Replacing residues in a nanobody against an EthD domain-containing protein

The target is an EthD domain-containing protein from Xanthomonadales: MIRLNILYPNTPGTRFDIDYYLATHMPMAKRLFGDVLKEVTLEYGMAGVEPGSPPAYIMSCHMRFESIEAFMDAWSQIGEQLGGDIPNYTDAAPLIQFSRIVPFD

The starting nanobody binder, numbered sequentially, is: QVQLQESGGGLVQAGGSLRLSCAASGTLSSKNTPGWYRQAPGKEREFVATIISPDLIYYADSVKGRFTISRDNAKNTVYLQMNSLKPEDTAVYYCAVFDLRNFKANYWGQGTQVTVSS

All structures and outcomes here are computed, and none is confirmed by experiment.

Round 1. In the binder's CDR3, L100 rests on target W75 and F98, and F103 on target I6, W75, I86 and I96. What does L100→E/F103→V do to complex formation?

Prediction: It is strongly disfavoured, so the starting design remains the incumbent, the best so far. No reliable pose emerges. A charge and a shortened side chain probably suit this hydrophobic patch poorly, though their effects cannot be separated.

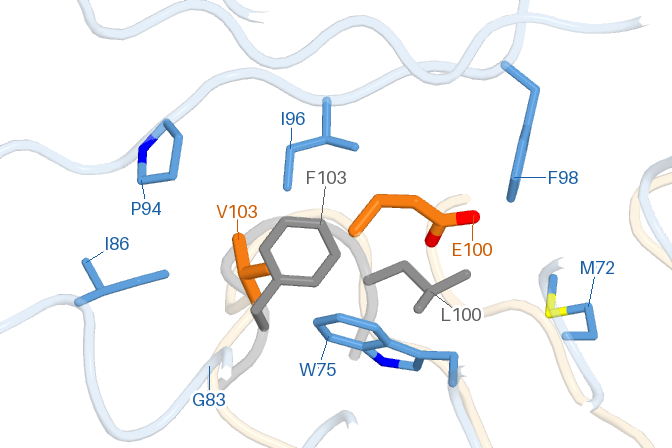
L100→E/F103→V near target W75, I86, I96 and F98, with old side chains gray, new ones orange and target residues blue. Only one of the repeated predictions is pictured each time, with dashes for its possible hydrogen bonds; a bond that most other predictions lack is treated as absent in the text.

Round 2. Binder I52, in CDR2, touches target F98. How would I52→P fare against the incumbent?

Prediction: Far worse, and it is dropped. The model cannot place the binder with confidence. Proline restricts the backbone and lacks an amide hydrogen, so it may distort CDR2.

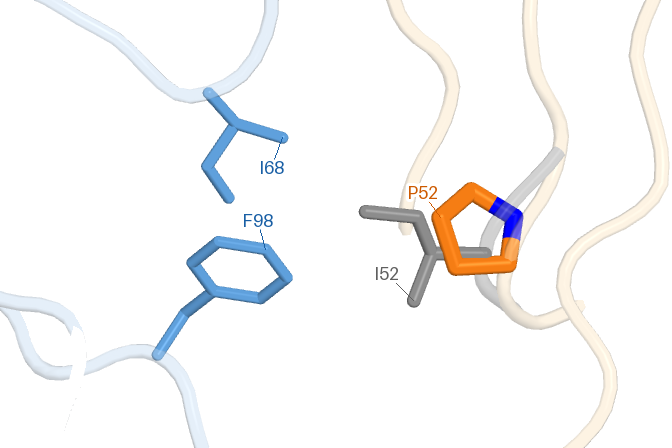
I52→P beside target I68 and F98.

Round 3. Binder Y58, in CDR2, lies against target I68 and E69, while N102, in CDR3, grazes target I86 and I96. Does Y58→E/N102→L hurt binding?

Prediction: No, it is essentially neutral, and the incumbent stays. Binder E58 keeps only target I68, L102 reaches target A93, and binder L56 meets I68. Binder D61 now sits near the like-charged target E69, so gains and losses may cancel.

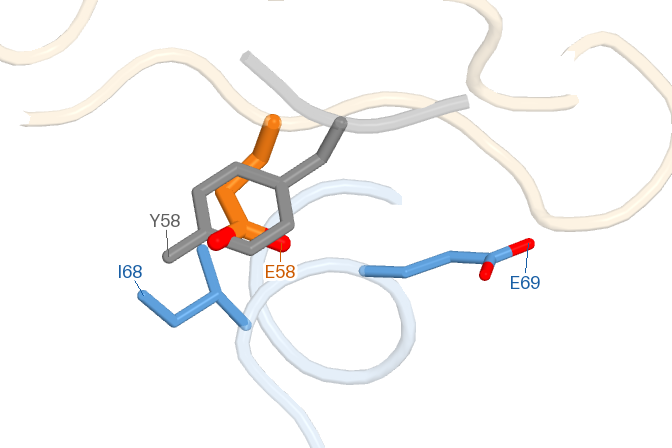
Y58→E beside target I68 and E69.

Round 4. Binder L100 contacts target W75 and F98. Is the L100→F variant a poorer binder than the incumbent?

Prediction: No, an equivalent one, and it is not kept. The ring adds target F71, M72 and I96, but the binder's own F98 loses M72. The patch seems to accept more bulk without rewarding it.

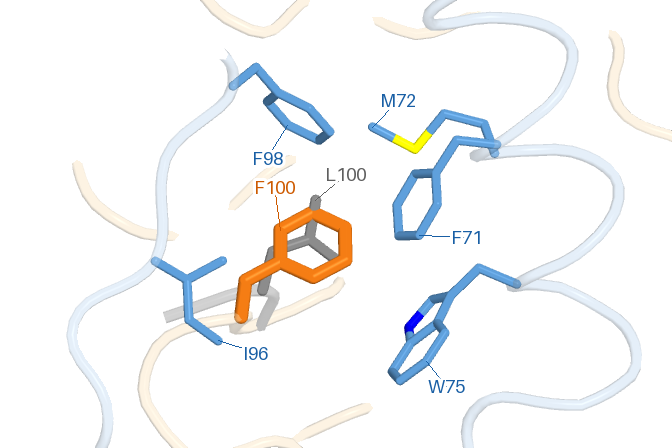
L100→F among target F71, M72, W75, I96 and F98.

Round 5. Binder T50, in CDR2, rests on target M72, and F103 on target I6, W75, I86 and I96. How does T50→S/F103→L affect complex formation?

Prediction: It is disfavoured, and the pair is dropped. Binder S50 only brushes M72, which binder I52 now meets. Binder L103 misses target I6, and binder L100 loses W75. Thinner hydrophobic packing may be the cost, from either replacement.

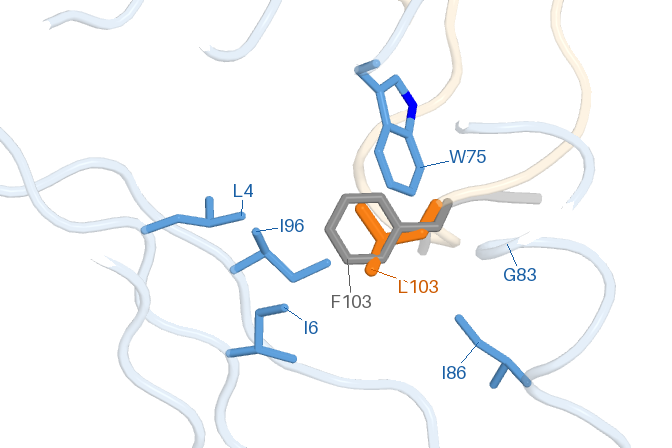
F103→L near target I6, W75, I86 and I96.

Round 6. Binder F98, in CDR3, covers target M72, W75 and S76, and L100 touches target W75 and F98. How would F98→L/L100→V compare with the incumbent?

Prediction: Worse, so neither is kept. Binder L98 loses S76, and V100 merely grazes target I96. Shrinking both side chains probably leaves the surface around target W75 underfilled.

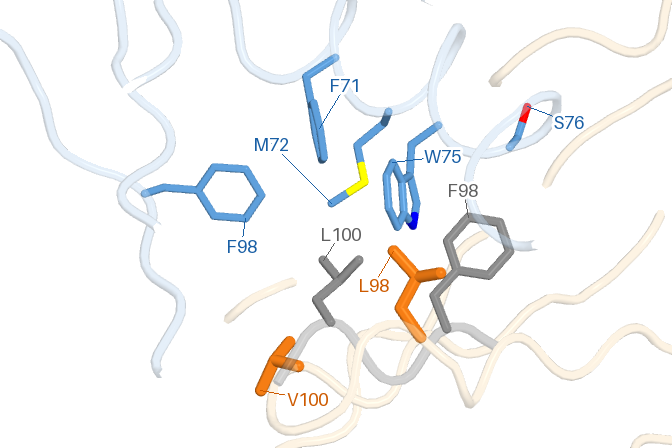
F98→L/L100→V near target M72, W75, S76 and F98.

Round 7. Binder Y58 contacts target I68 and E69, and L100 target W75 and F98. Does Y58→W/L100→K hurt binding?

Prediction: Yes, severely, and the incumbent stands. No dependable pose is found. As in round 1, a charge among hydrophobic residues is a plausible cause, but the bulky tryptophan may contribute.

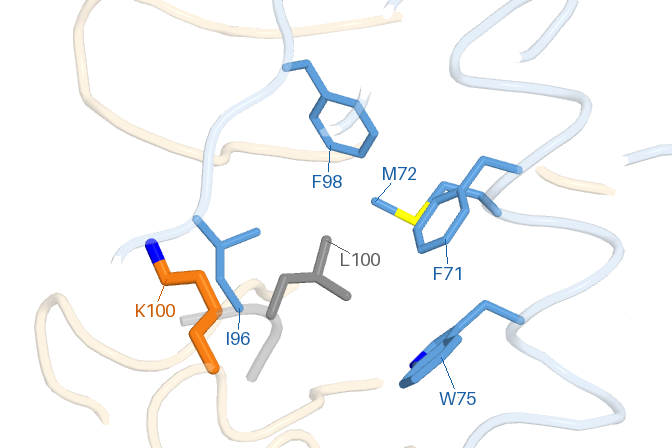
L100→K near target F71, M72, W75, I96 and F98.

Round 8. Binder N106, in CDR3, only just reaches target W75, G79 and E80. Is the N106→Q variant a poorer binder?

Prediction: No, a better one, and it becomes the incumbent. Binder Q106 hydrogen-bonds to the backbone of W75 and settles against G79 and E80. One extra methylene apparently brings the amide within reach of this helix, where glycine leaves room for a close approach.

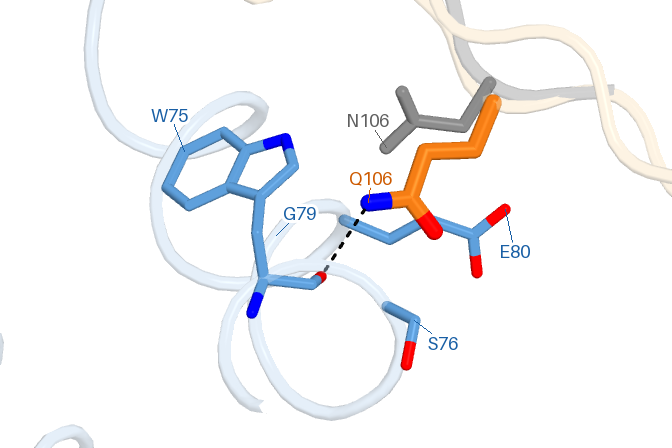
N106→Q beside target W75, S76, G79 and E80.

Round 9. Binder Y59, in CDR2, brushes target E69, while F103 now touches target L4, I6, W75, I86 and I96. What does Y59→H/F103→L do to complex formation?

Prediction: It is about unaffected, and the incumbent stays. Binder H59 remains peripheral, L103 keeps every partner except L4, and binder L100 loses W75. Leucine seems adequate here, which casts suspicion on T50→S in round 5 without proving it responsible.

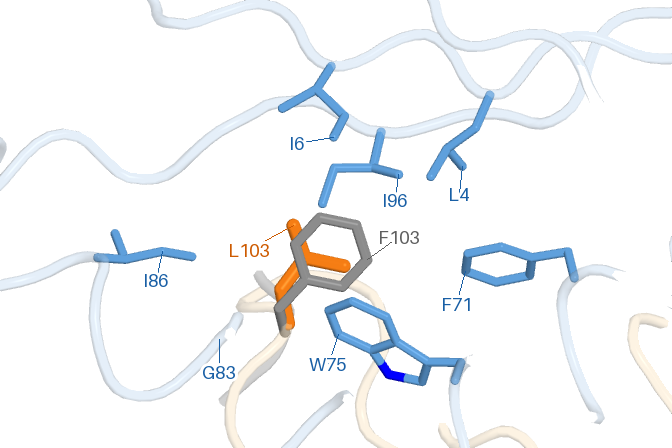
F103→L near target L4, I6, W75, I86 and I96.

Round 10. Binder K104, in CDR3, has no lasting contact with the target. How would K104→R fare?

Prediction: On par with the incumbent, and it is not adopted. Arginine finds no steady partner either, so exchanging one positive side chain for another probably changes little.

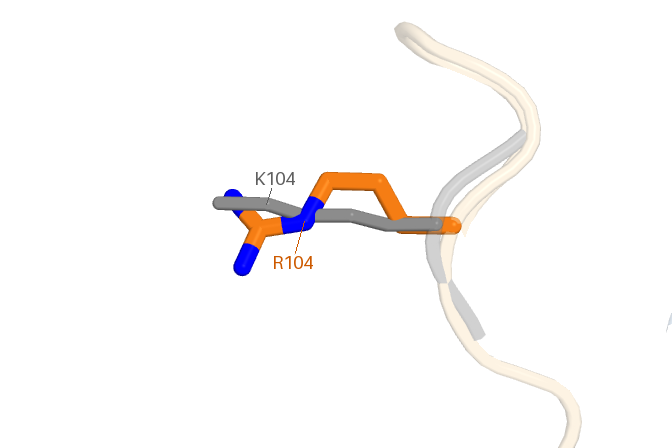
K104→R, with no target residue close enough to be drawn.

Round 11. Binder I57, in CDR2, makes no consistent target contact, and N102 grazes target I86 and I96. Does I57→T/N102→T hurt binding?

Prediction: No, it helps, and both join Q106 in the new incumbent. Binder T57 still has no steady partner, and T102 only grazes the same two isoleucines. The contacts do not explain the gain, and neither replacement can be credited alone.

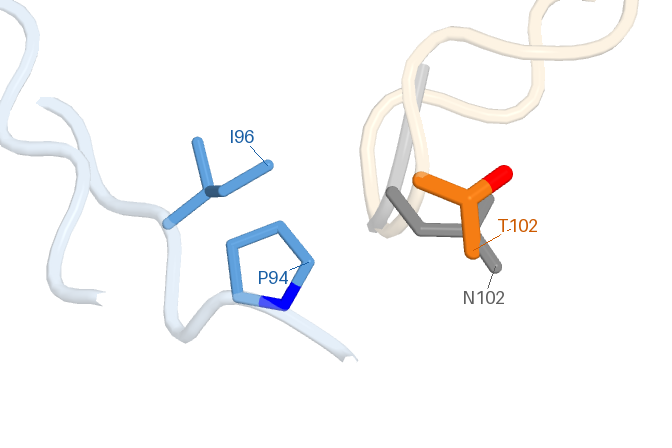
N102→T near target P94 and I96.

Round 12. Binder L100 now rests on target M72 and F98, while Q106 bonds to the backbone of target W75 and lies against G79 and E80. Is L100→M/Q106→K a poorer binder?

Prediction: Yes, much poorer, and it is discarded. The model settles on no convincing pose. Lysine removes the amide that suited the helix, and flexible methionine may fit less snugly than leucine. Either could matter.

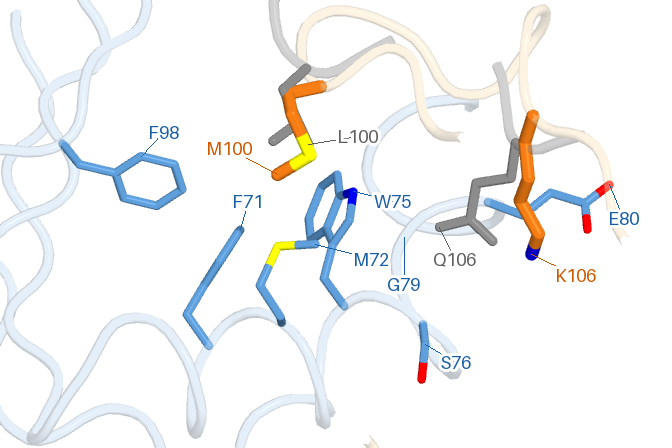
L100→M/Q106→K near target M72, W75, G79, E80 and F98.

Round 13. Binder T50 touches target M72, and binder F98 touches target W75 and S76. How does T50→S/F98→Y affect complex formation?

Prediction: It is strongly disfavoured, leaving the incumbent in place. No trustworthy pose results. Serine gives up a methyl group and tyrosine adds a hydroxyl, so the pair may be too polar for the surface around target M72 and W75.

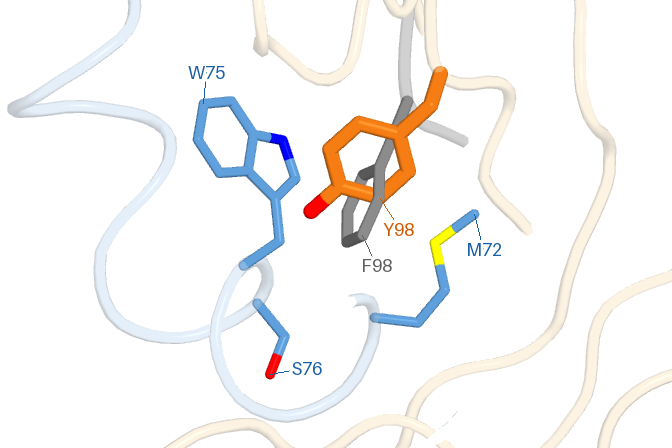
F98→Y beside target M72, W75 and S76.

Round 14. Binder T33, in CDR1, brushes target M72, and L100 contacts target M72 and F98. How would T33→P/L100→I compare with the incumbent?

Prediction: Far worse, and both are dropped. The binding pose becomes uncertain. Proline may strain CDR1, or isoleucine, branched near the backbone like valine in round 6, may fit poorly at position 100.

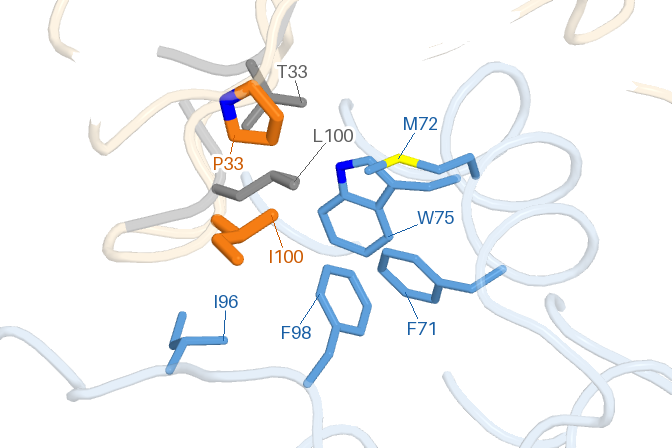
T33→P/L100→I, with target F71, M72, W75, I96 and F98.

Round 15. Binder I52 touches target F98, and F103 sits among target I6, W75, I86 and I96. Does I52→L/F103→L hurt binding?

Prediction: No, it helps, and both enter the incumbent. Binder L52 spans target I68 and F98, L103 keeps all its partners, and binder K104 comes to rest on target I86 and P87. Earlier pairs containing F103→L brought no gain, so the wider reach of L52 is a plausible cause, though it is never tested alone.

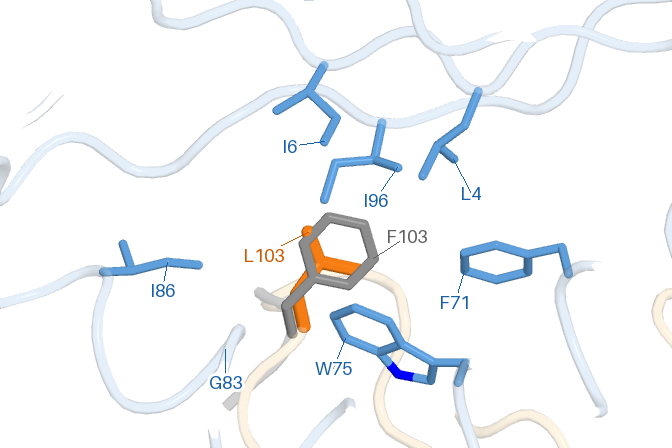
F103→L among target I6, F71, W75, I86 and I96.

Round 16. Binder T33 grazes target M72, and Y58 lies against target I68 and E69. Is T33→A/Y58→H a poorer binder?

Prediction: Yes, by a wide margin, and it is not kept. Binder A33 still grazes M72, and H58 keeps both partners while adding a hydrogen bond to E69. Binder K104 loses target P87, but these small shifts do not account for so large a drop.

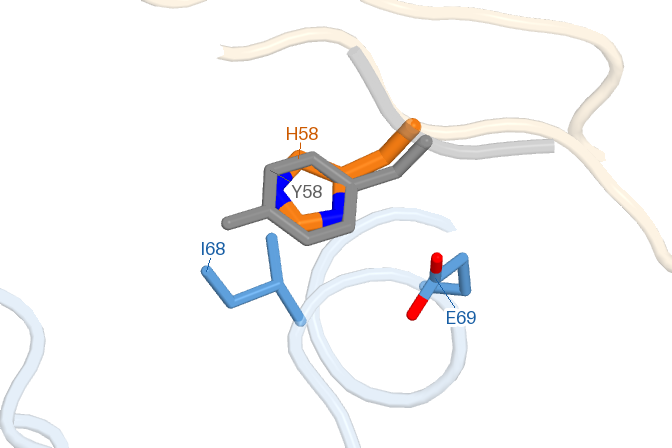
Y58→H beside target I68 and E69.

The best design overall comes from round 15 and carries I52→L/I57→T/N102→T/F103→L/N106→Q. It is predicted to bind far better than the start, with a confidently modelled interface.

Its sequence is: QVQLQESGGGLVQAGGSLRLSCAASGTLSSKNTPGWYRQAPGKEREFVATILSPDLTYYADSVKGRFTISRDNAKNTVYLQMNSLKPEDTAVYYCAVFDLRTLKAQYWGQGTQVTVSS

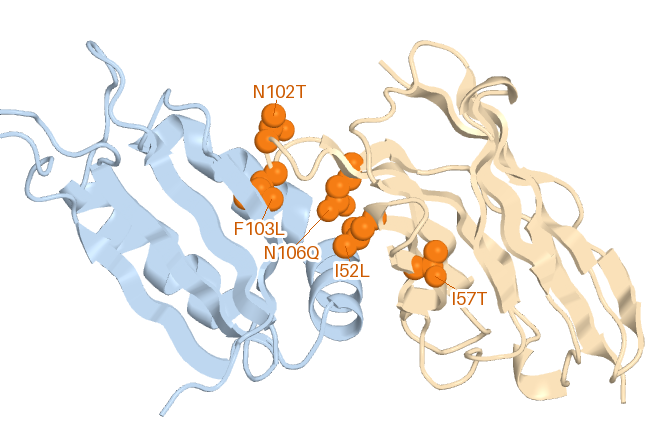
The whole final complex, with the target pale blue, the binder pale orange and side chains that differ from the start as orange spheres.

The predictions favour hydrophobic cover for the target's helical M72 and W75 and the nearby strands. Binder F98 lies over target M72, W75 and S76, with T50 also on M72. Leucine at binder 52 bridges target I68 and F98, and leucine or phenylalanine suits binder 100 and 103, the latter facing target I6, W75, I86 and I96.

Around this core, the predictions favour glutamine at binder 106, reaching the backbone of target W75. Binder Y58 stays on target I68 and E69, and K104 on target I86 and P87. The unchanged framework adds F47 against target E69, M72 and D73, Y37 and W108 on target S76, backbone hydrogen bonds from R45 and F47 to target Q77 and D73 respectively, and a salt bridge from K64 to target E69.

The clearest thing to avoid is proline at binder 52. Charged or beta-branched residues at 100, serine at 50, lysine at 106 and changes at 33 or 98 also accompany predicted losses, though only ever in pairs. Extra contacts alone do not guarantee a better prediction.